The target is a tetratricopeptide repeat protein from Cyanophyceae.

Target sequence: MYNDRGLAQFNLQNYEGAIADFSLAIRLNANDARAYYNRGCACQKHGDEHNAIHDFTQSLRLNPVNVAAYVNRGLARYQLGYQQAAIADLQQAAQGYLHQGETAACHKLLKLLQIQRDTTEWQIASIDA

Starting nanobody (VHH), numbered sequentially along the chain: QVQLQESGGGLVQPGGSLRLSCAASGSITDDDDVGWYRQAPGKQREPVAISEIGGETDYAEPVKGRFTISRDNAQNKVYLQMNSLKPEDTAVYYCWLLNFVSRKKSWGQGTQVTVSS

In silico complex, binder last:
Amino acid sequence: MYNDRGLAQFNLQNYEGAIADFSLAIRLNANDARAYYNRGCACQKHGDEHNAIHDFTQSLRLNPVNVAAYVNRGLARYQLGYQQAAIADLQQAAQGYLHQGETAACHKLLKLLQIQRDTTEWQIASIDA
Amino acid sequence: QVQLQESGGGLVQPGGSLRLSCAASGSITDDDDVGWYRQAPGKQREPVAISEIGGETDYAEPVKGRFTISRDNAQNKVYLQMNSLKPEDTAVYYCWLLNFVSRKKSWGQGTQVTVSS
């Protein structure tokens, strides 16, 4: 119910409304890893990287194999300047893509990590959720 | 809203150590994120250390290996142990908390750390 409404709000780019709806979903079921992940995405789009990281971390405690959560948390950590934690998350995501047979996504992510090591400029990649 | 108050700052020689303390007016739980930022004169406030939900810690590259964040939730305190201090560590250090339930960020007033001969 609130997850579906939150997703509709997110797709309309009403990130404040999406956050509110996902927060209601979490209040009704505090073990809903998907609701934490979705709220993290909405927070990240809204520019709230600290709340995004917090939500992705809770989502990963409940569902440790969510590759998209590692990707998005890594990007949020990068934006805050926690480069080593960001790299660790993105490496975990690359391993997850490989286990899922998503070799193109894995190689793209590993190439992005290589570029960061070879330059001082981090390129923010668009990553499919 | 939780109020935060830092202490333990001061003047220290290069190579020295300081331990910053941050007292919270309310409860800190394992679900809250806590951390430290610093601001040098004429510069933007920058991250120093974080202790995230689940107990994971991380540090900004200039302080990694020298600084250690810890917390004592029973005492509602956050600490920053600062070893091998350098002149470039001179800044006002701010304690920071993200409350899990309210989702609100709180900042302390700051404590001055000066590393100088």

Nothing here rests on measurement, as all structures and effects on binding are predicted.

## Mutant 1: D32H and G54Q

With D32H and G54Q, predicted affinity falls below that of the reference, the best design so far, which at this point is the starting nanobody. Neither D32 in CDR1 nor G54 in CDR2 has a steady target contact, and the mutant cannot be placed with confidence, so contacts do not explain the loss. An altered loop conformation is one possibility.

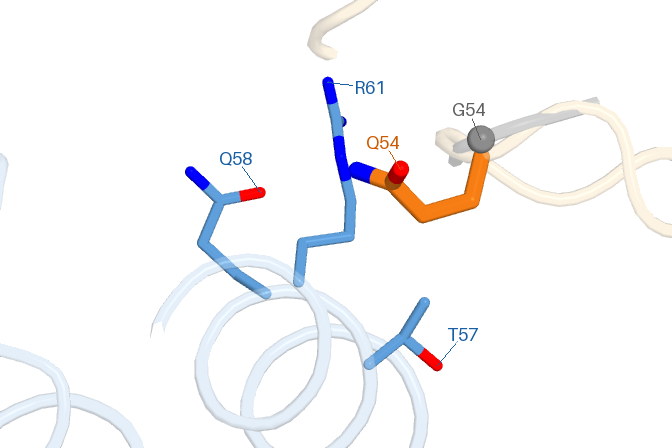
G54Q laid onto the reference pose, with the old side chain in gray, the new one in orange and target T57, Q58 and R61 in blue. Each close-up shows one of several predicted models, with close polar atoms joined by dashes; the text goes by what most predictions agree on, which may be fewer bonds.

## Mutant 2: E52D

In the calculations, E52D appears to compromise binding. E52 in CDR2 forms a salt bridge with target R77, whereas the mutant has no reliable pose. Aspartate keeps the charge but is one methylene shorter, which suggests that the bridge depends on the reach of glutamate.

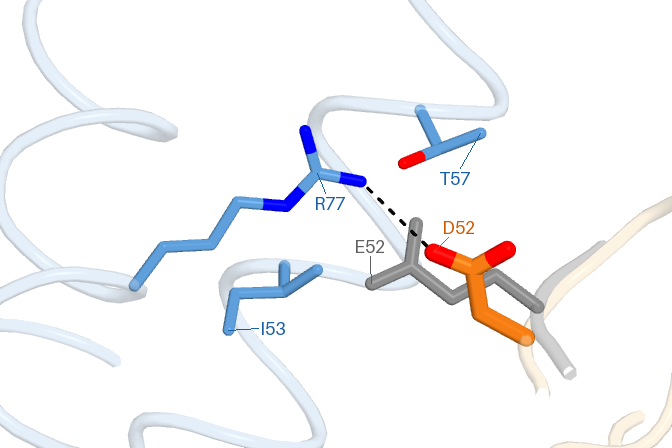
E52D beside target I53, T57 and R77.

## Mutant 3: E52M and L98Y

Set against the reference, the E52M/L98Y mutant is predicted to bind worse. Methionine cannot form the salt bridge to target R77, and tyrosine adds a bulky ring where L98 in CDR3 lies against target H50, N51 and H54. Either change could be responsible, and no dependable model of the complex emerges.

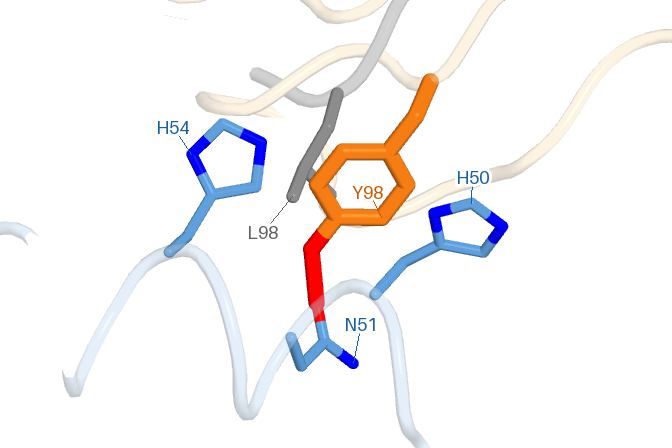
L98Y with target H50, N51 and H54.

## Mutant 4: R103N

Predicted binding by the R103N mutant trails that of the reference. R103 in CDR3 forms a salt bridge with target D55, hydrogen-bonds through its backbone to target N51, and rests against both N51 and the like-charged R39. The mutant's placement is uncertain, but a short, neutral asparagine would forfeit the bridge and probably some packing.

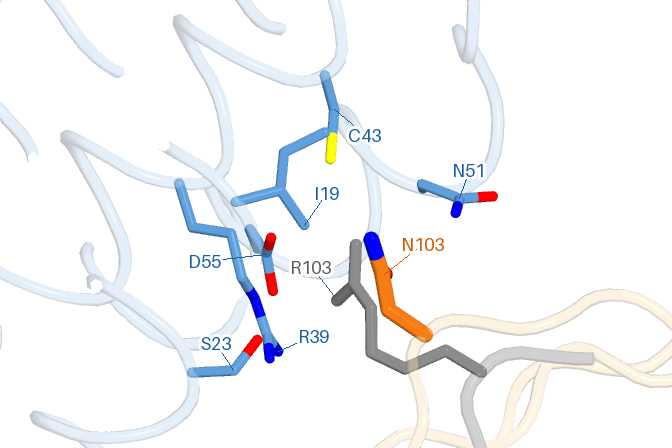
R103N among target residues including R39, N51 and D55.

## Mutant 5: G54A and R103Q

After G54A and R103Q, modelled binding moves downward, and the pose is again unresolved. Glutamine is longer than asparagine but still lacks the charge to pair with target D55. That loss is a plausible cause, although a cost from replacing binder G54, which has no steady target contact, cannot be excluded.

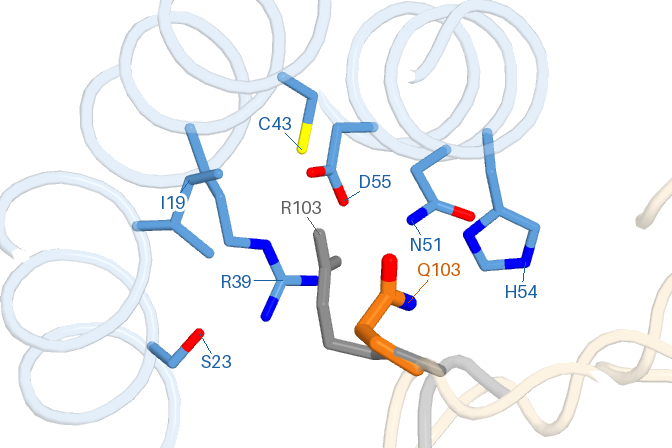
R103Q near target R39, N51, H54 and D55.

## Mutant 6: D33M and I53L

Predicted affinity is up for D33M with I53L. In CDR1, D33 lies against target H54 alone, whereas M33 spans target H50, I53 and H54. In CDR2, L53 retains the contacts of isoleucine with target H54 and T57 and extends to Q58 and R61. Both new side chains thus cover more of the same helical stretch, which probably underlies the gain, though their contributions cannot be separated.

Elsewhere in the binder, K105 loses its salt bridge with target D48 and gains a hydrogen bond to target H50. Y37 loses its own hydrogen bond to that histidine, and L98 no longer meets target H54. This mutant becomes the reference.

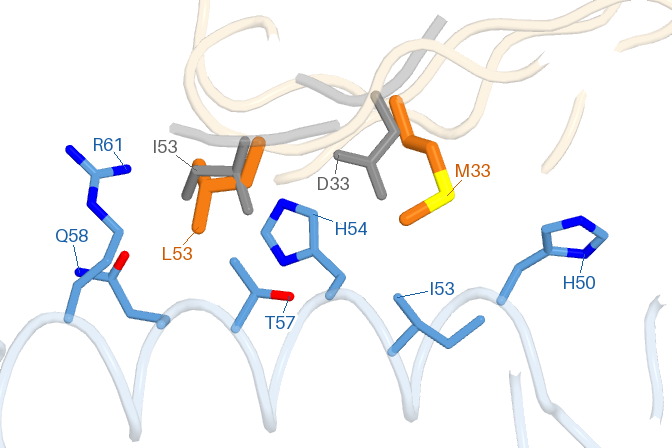
D33M and I53L with target H50, I53, H54, T57, Q58 and R61.

## Mutant 7: I50V and L53V

The prediction is that I50V and L53V together weaken binding. In CDR2, I50 sits against target Y82, while L53 reaches target H54, T57, Q58 and R61. Valine removes a carbon at each site and may loosen the packing, but the mutant yields no trustworthy pose in which to check this.

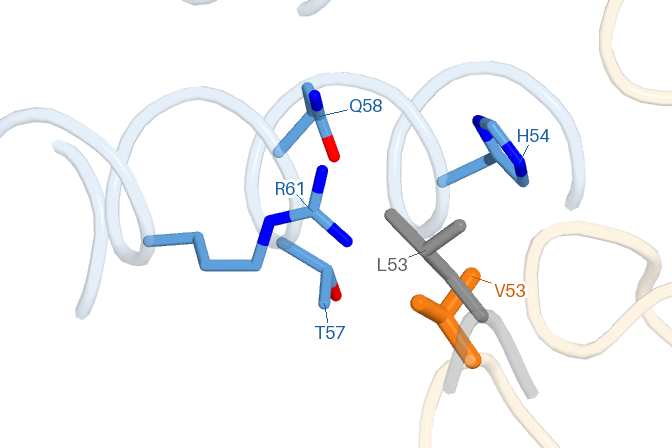
L53V beside target H54, T57, Q58 and R61.

## Mutant 8: D58N

Compared with the reference, the D58N mutant is computed to bind better. D58 in CDR2 contacts target Y82 and A85 and hydrogen-bonds to the A85 backbone. In this model N58 keeps only the packing against A85, so the contacts do not account for the gain. A neutral amide may simply be less costly to shield from water than a carboxylate. D58N is carried forward.

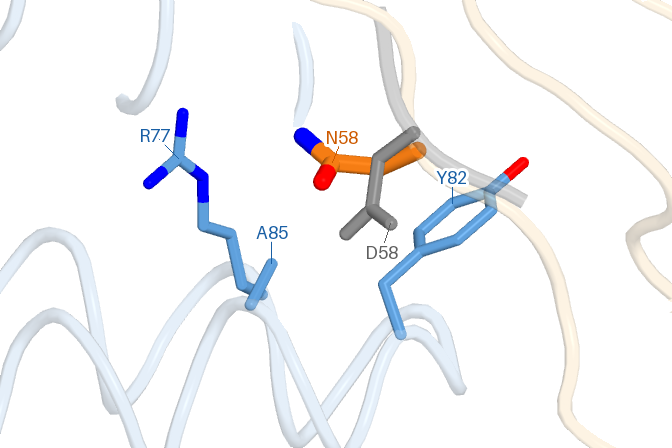
D58N with target R77, Y82 and A85.

## Mutant 9: T29S and K105I

Modelled binding by the T29S/K105I mutant surpasses that of the reference. Position 29 in CDR1 has no persistent target contact before or after. In CDR3, the hydrogen bond from K105 to target H50 gives way to packing by I105, and framework Y37 recovers its hydrogen bond to H50. The histidine may be better served by a nonpolar neighbour and a tyrosine partner, although neither substitution is tested alone. Both enter the reference.

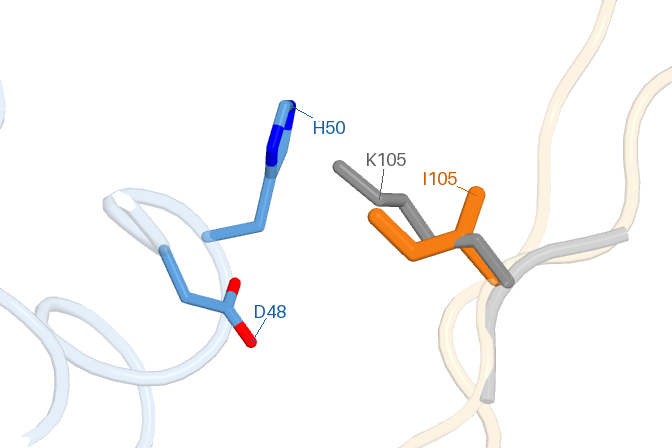
K105I near target D48 and H50.

## Mutant 10: R103P

According to the model, binding drops sharply after R103P. Proline preserves the backbone hydrogen bond to target N51 but loses the salt bridge with D55 and the packing against R39 and N51. Binder M33 also parts from target I53, and new contacts between binder F100 and target Y36 and Q58 evidently do not compensate. Besides removing the arginine's interactions, proline may constrain CDR3 unfavourably.

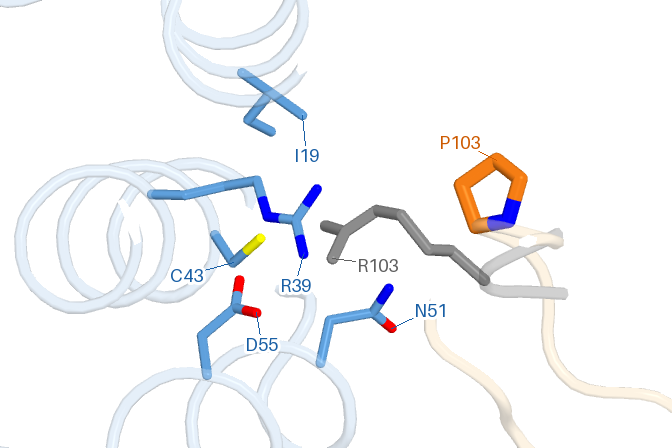
R103P with target R39, N51 and D55.

## Mutant 11: N58R and F100L

Predicted affinity is far down for N58R with F100L, and the binding mode is uncertain. In the current reference, binder N58 lies against both Y82 and A85 of the target, while F100 in CDR3 only grazes target H54. A long, positive arginine could crowd the first site or repel nearby target R77, but the loss of the phenylalanine ring may also matter.

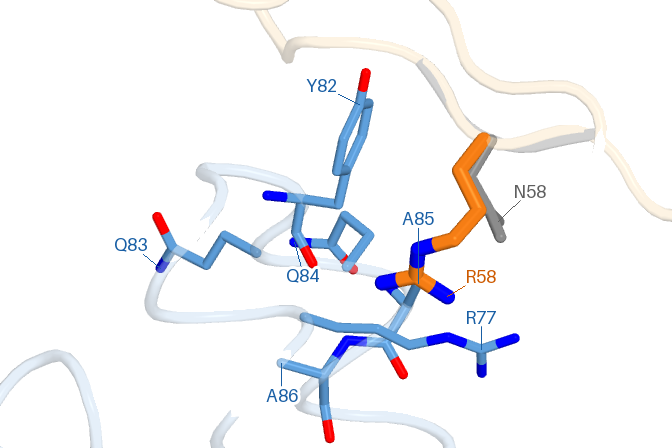
N58R laid onto the reference pose, near target R77, Y82 and A85.

## Mutant 12: L53P and Y59P

In the calculations, L53P with Y59P appears to impair binding. P53 keeps the contact with target H54 but gives up T57, Q58 and R61. Position 59, also in CDR2, merely brushes target Y82 with either side chain, and framework E61 loses its contact with target Q84. Reduced coverage of the helix is a likely contributor, and either proline could distort the binder backbone.

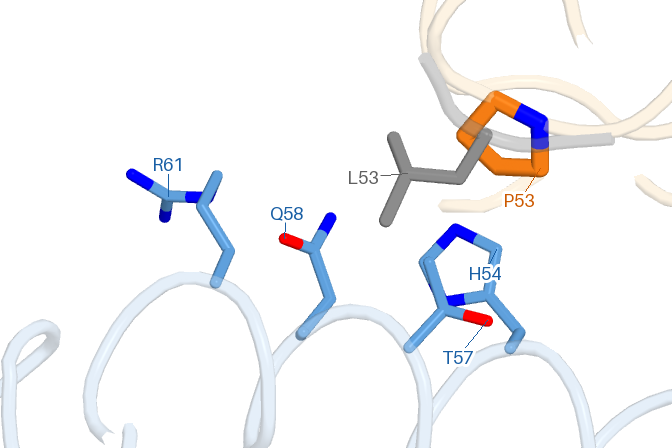
L53P with target H54, T57, Q58 and R61.

## Mutant 13: Y59F and R103E

Weighed against the reference, the Y59F/R103E mutant is predicted to bind less well. F59 remains at the margin of target Y82. E103 keeps the backbone hydrogen bond to target N51 and forms a salt bridge with R39 in place of the one with D55. It no longer packs against N51, however, and the contacts of binder M33 with target I53 and binder L53 with target H54 also disappear. The new charge pair seems insufficient to offset these losses.

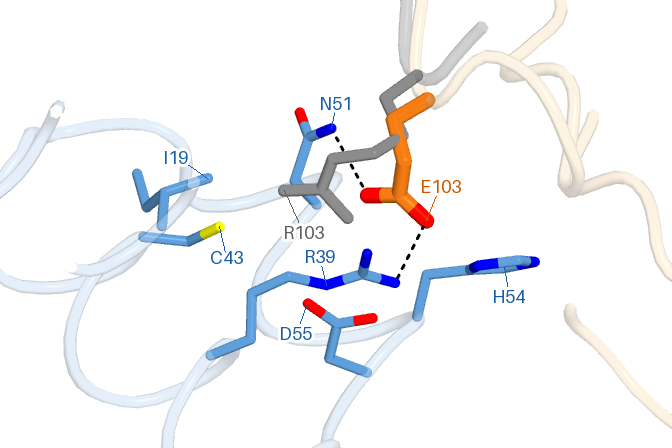
R103E among target R39, N51, H54 and D55.

## Mutant 14: D31H and L98S

Computed binding by the D31H/L98S mutant falls far behind that of the reference. In CDR1, H31 makes the same backbone hydrogen bond to target H54 as D31. In CDR3, S98 exchanges the leucine's packing against target H50 and N51 for a hydrogen bond to N51. A small polar residue probably leaves this site underfilled, though D31H may share responsibility.

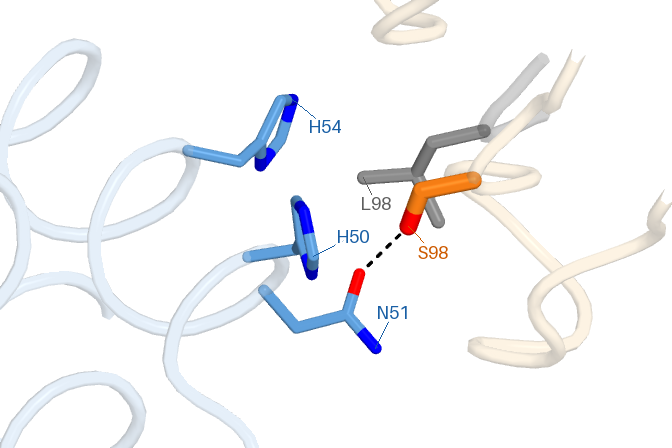
L98S beside target H50, N51 and H54.

## Mutant 15: L98V and R103L

After L98V and R103L, modelled binding moves steeply downward, and no convincing pose is found. Valine has less reach than the leucine that meets target H50 and N51, and L103 cannot form a salt bridge with target D55. Nonpolar character alone appears insufficient for this pair of CDR3 positions.

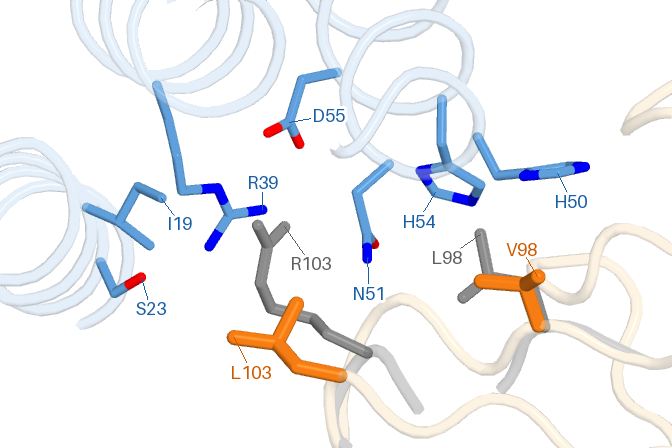
L98V and R103L laid onto the reference pose, with target R39, H50, N51 and D55.

## Mutant 16: E52Y and W96Y

Predicted affinity is much lower with E52Y and W96Y. The first substitution removes the charge that pairs with target R77, and the second shrinks the CDR3 ring system resting on target H50. The mutant cannot be positioned reliably and the effects are inseparable, but the result agrees with the earlier losses on replacing binder E52.

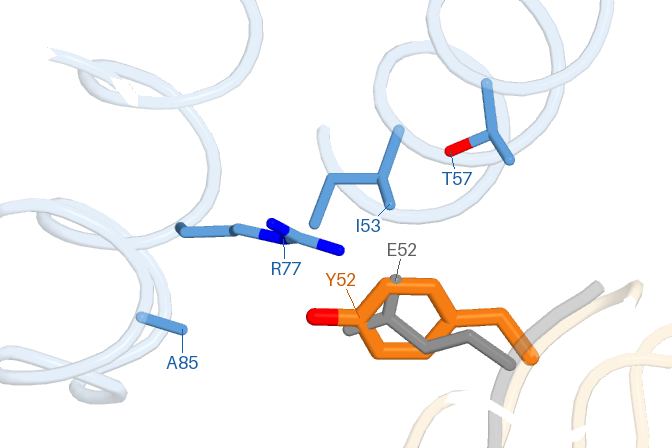
E52Y laid onto the reference pose, near target I53, T57, R77 and A85.

## Mutant 17: I50H

The prediction is that I50H severely compromises binding. Like isoleucine, the new CDR2 histidine lies against target Y82, and binder E52 even gains a contact with target I53, so the contacts alone do not explain the result. A polar imidazole may be a poor replacement for an aliphatic group in a partly buried position.

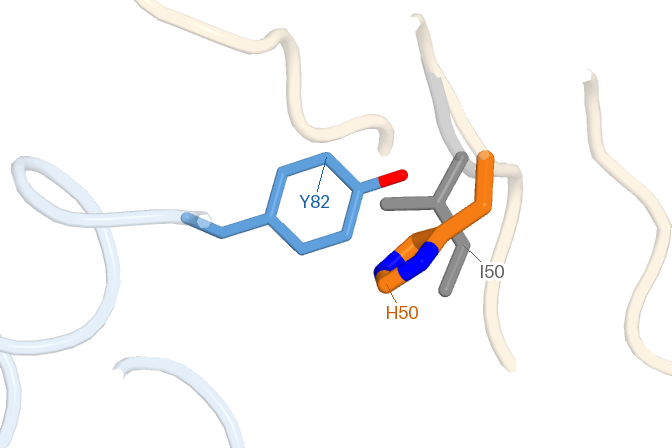
I50H beside target Y82.

## Mutant 18: Y59F

The Y59F mutant and the reference are predicted to bind about equally. Either ring makes only glancing contact with target Y82, so the hydroxyl seems dispensable. This points to R103E as the likely source of the loss in mutant 13. The reference is unchanged.

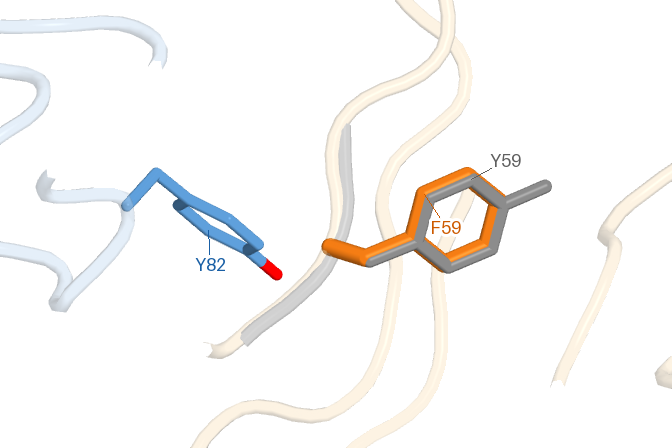
Y59F beside target Y82.

## The resulting design

The best design is mutant 9, which carries T29S, D33M, I53L, D58N and K105I. Its interface is modelled with confidence, and it is predicted to bind far better than the starting nanobody.

Final sequence: QVQLQESGGGLVQPGGSLRLSCAASGSISDDDMVGWYRQAPGKQREPVAISELGGETNYAEPVKGRFTISRDNAQNKVYLQMNSLKPEDTAVYYCWLLNFVSRKISWGQGTQVTVSS

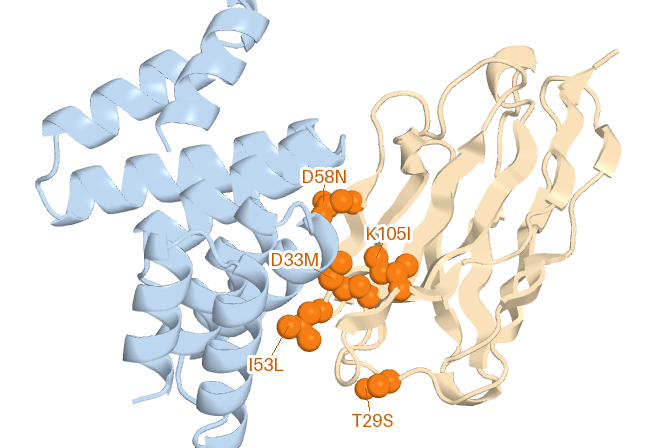
The final complex, with the target in pale blue, the binder in pale orange and side chains that differ from the start as orange spheres.

## What the target favours

The predictions favour broad nonpolar coverage of the helical stretch from target H50 to R61. Binder M33, W96, L98 and I105 gather around target H50, and binder L53 continues along target H54, T57, Q58 and R61. Hydrogen bonds from binder Y37 to target H50, and from the binder D31 backbone to target H54, complete this patch. Mutants with smaller residues at binder positions 53, 96 or 98, or tyrosine at 98, all fare worse, although each carries a second substitution.

Around target Y82 and A85, the models prefer isoleucine to histidine at binder position 50 and neutral asparagine to aspartate at 58, and the mutant containing R58 does poorly. Framework P47, A49 and E61 also contact this region, but their preferences are untested.

Charge is favoured where it meets a specific partner. Binder E52, accompanied by E56 in the final design, pairs with target R77, and binder R103 pairs with target D55 while packing against R39 and N51. Every mutant that replaces E52 or R103 is predicted to bind worse, even the conservative E52D. The predictions therefore favour keeping these long, charged side chains and avoiding proline at binder positions 53 and 103, as well as small or polar replacements among the nonpolar contacts.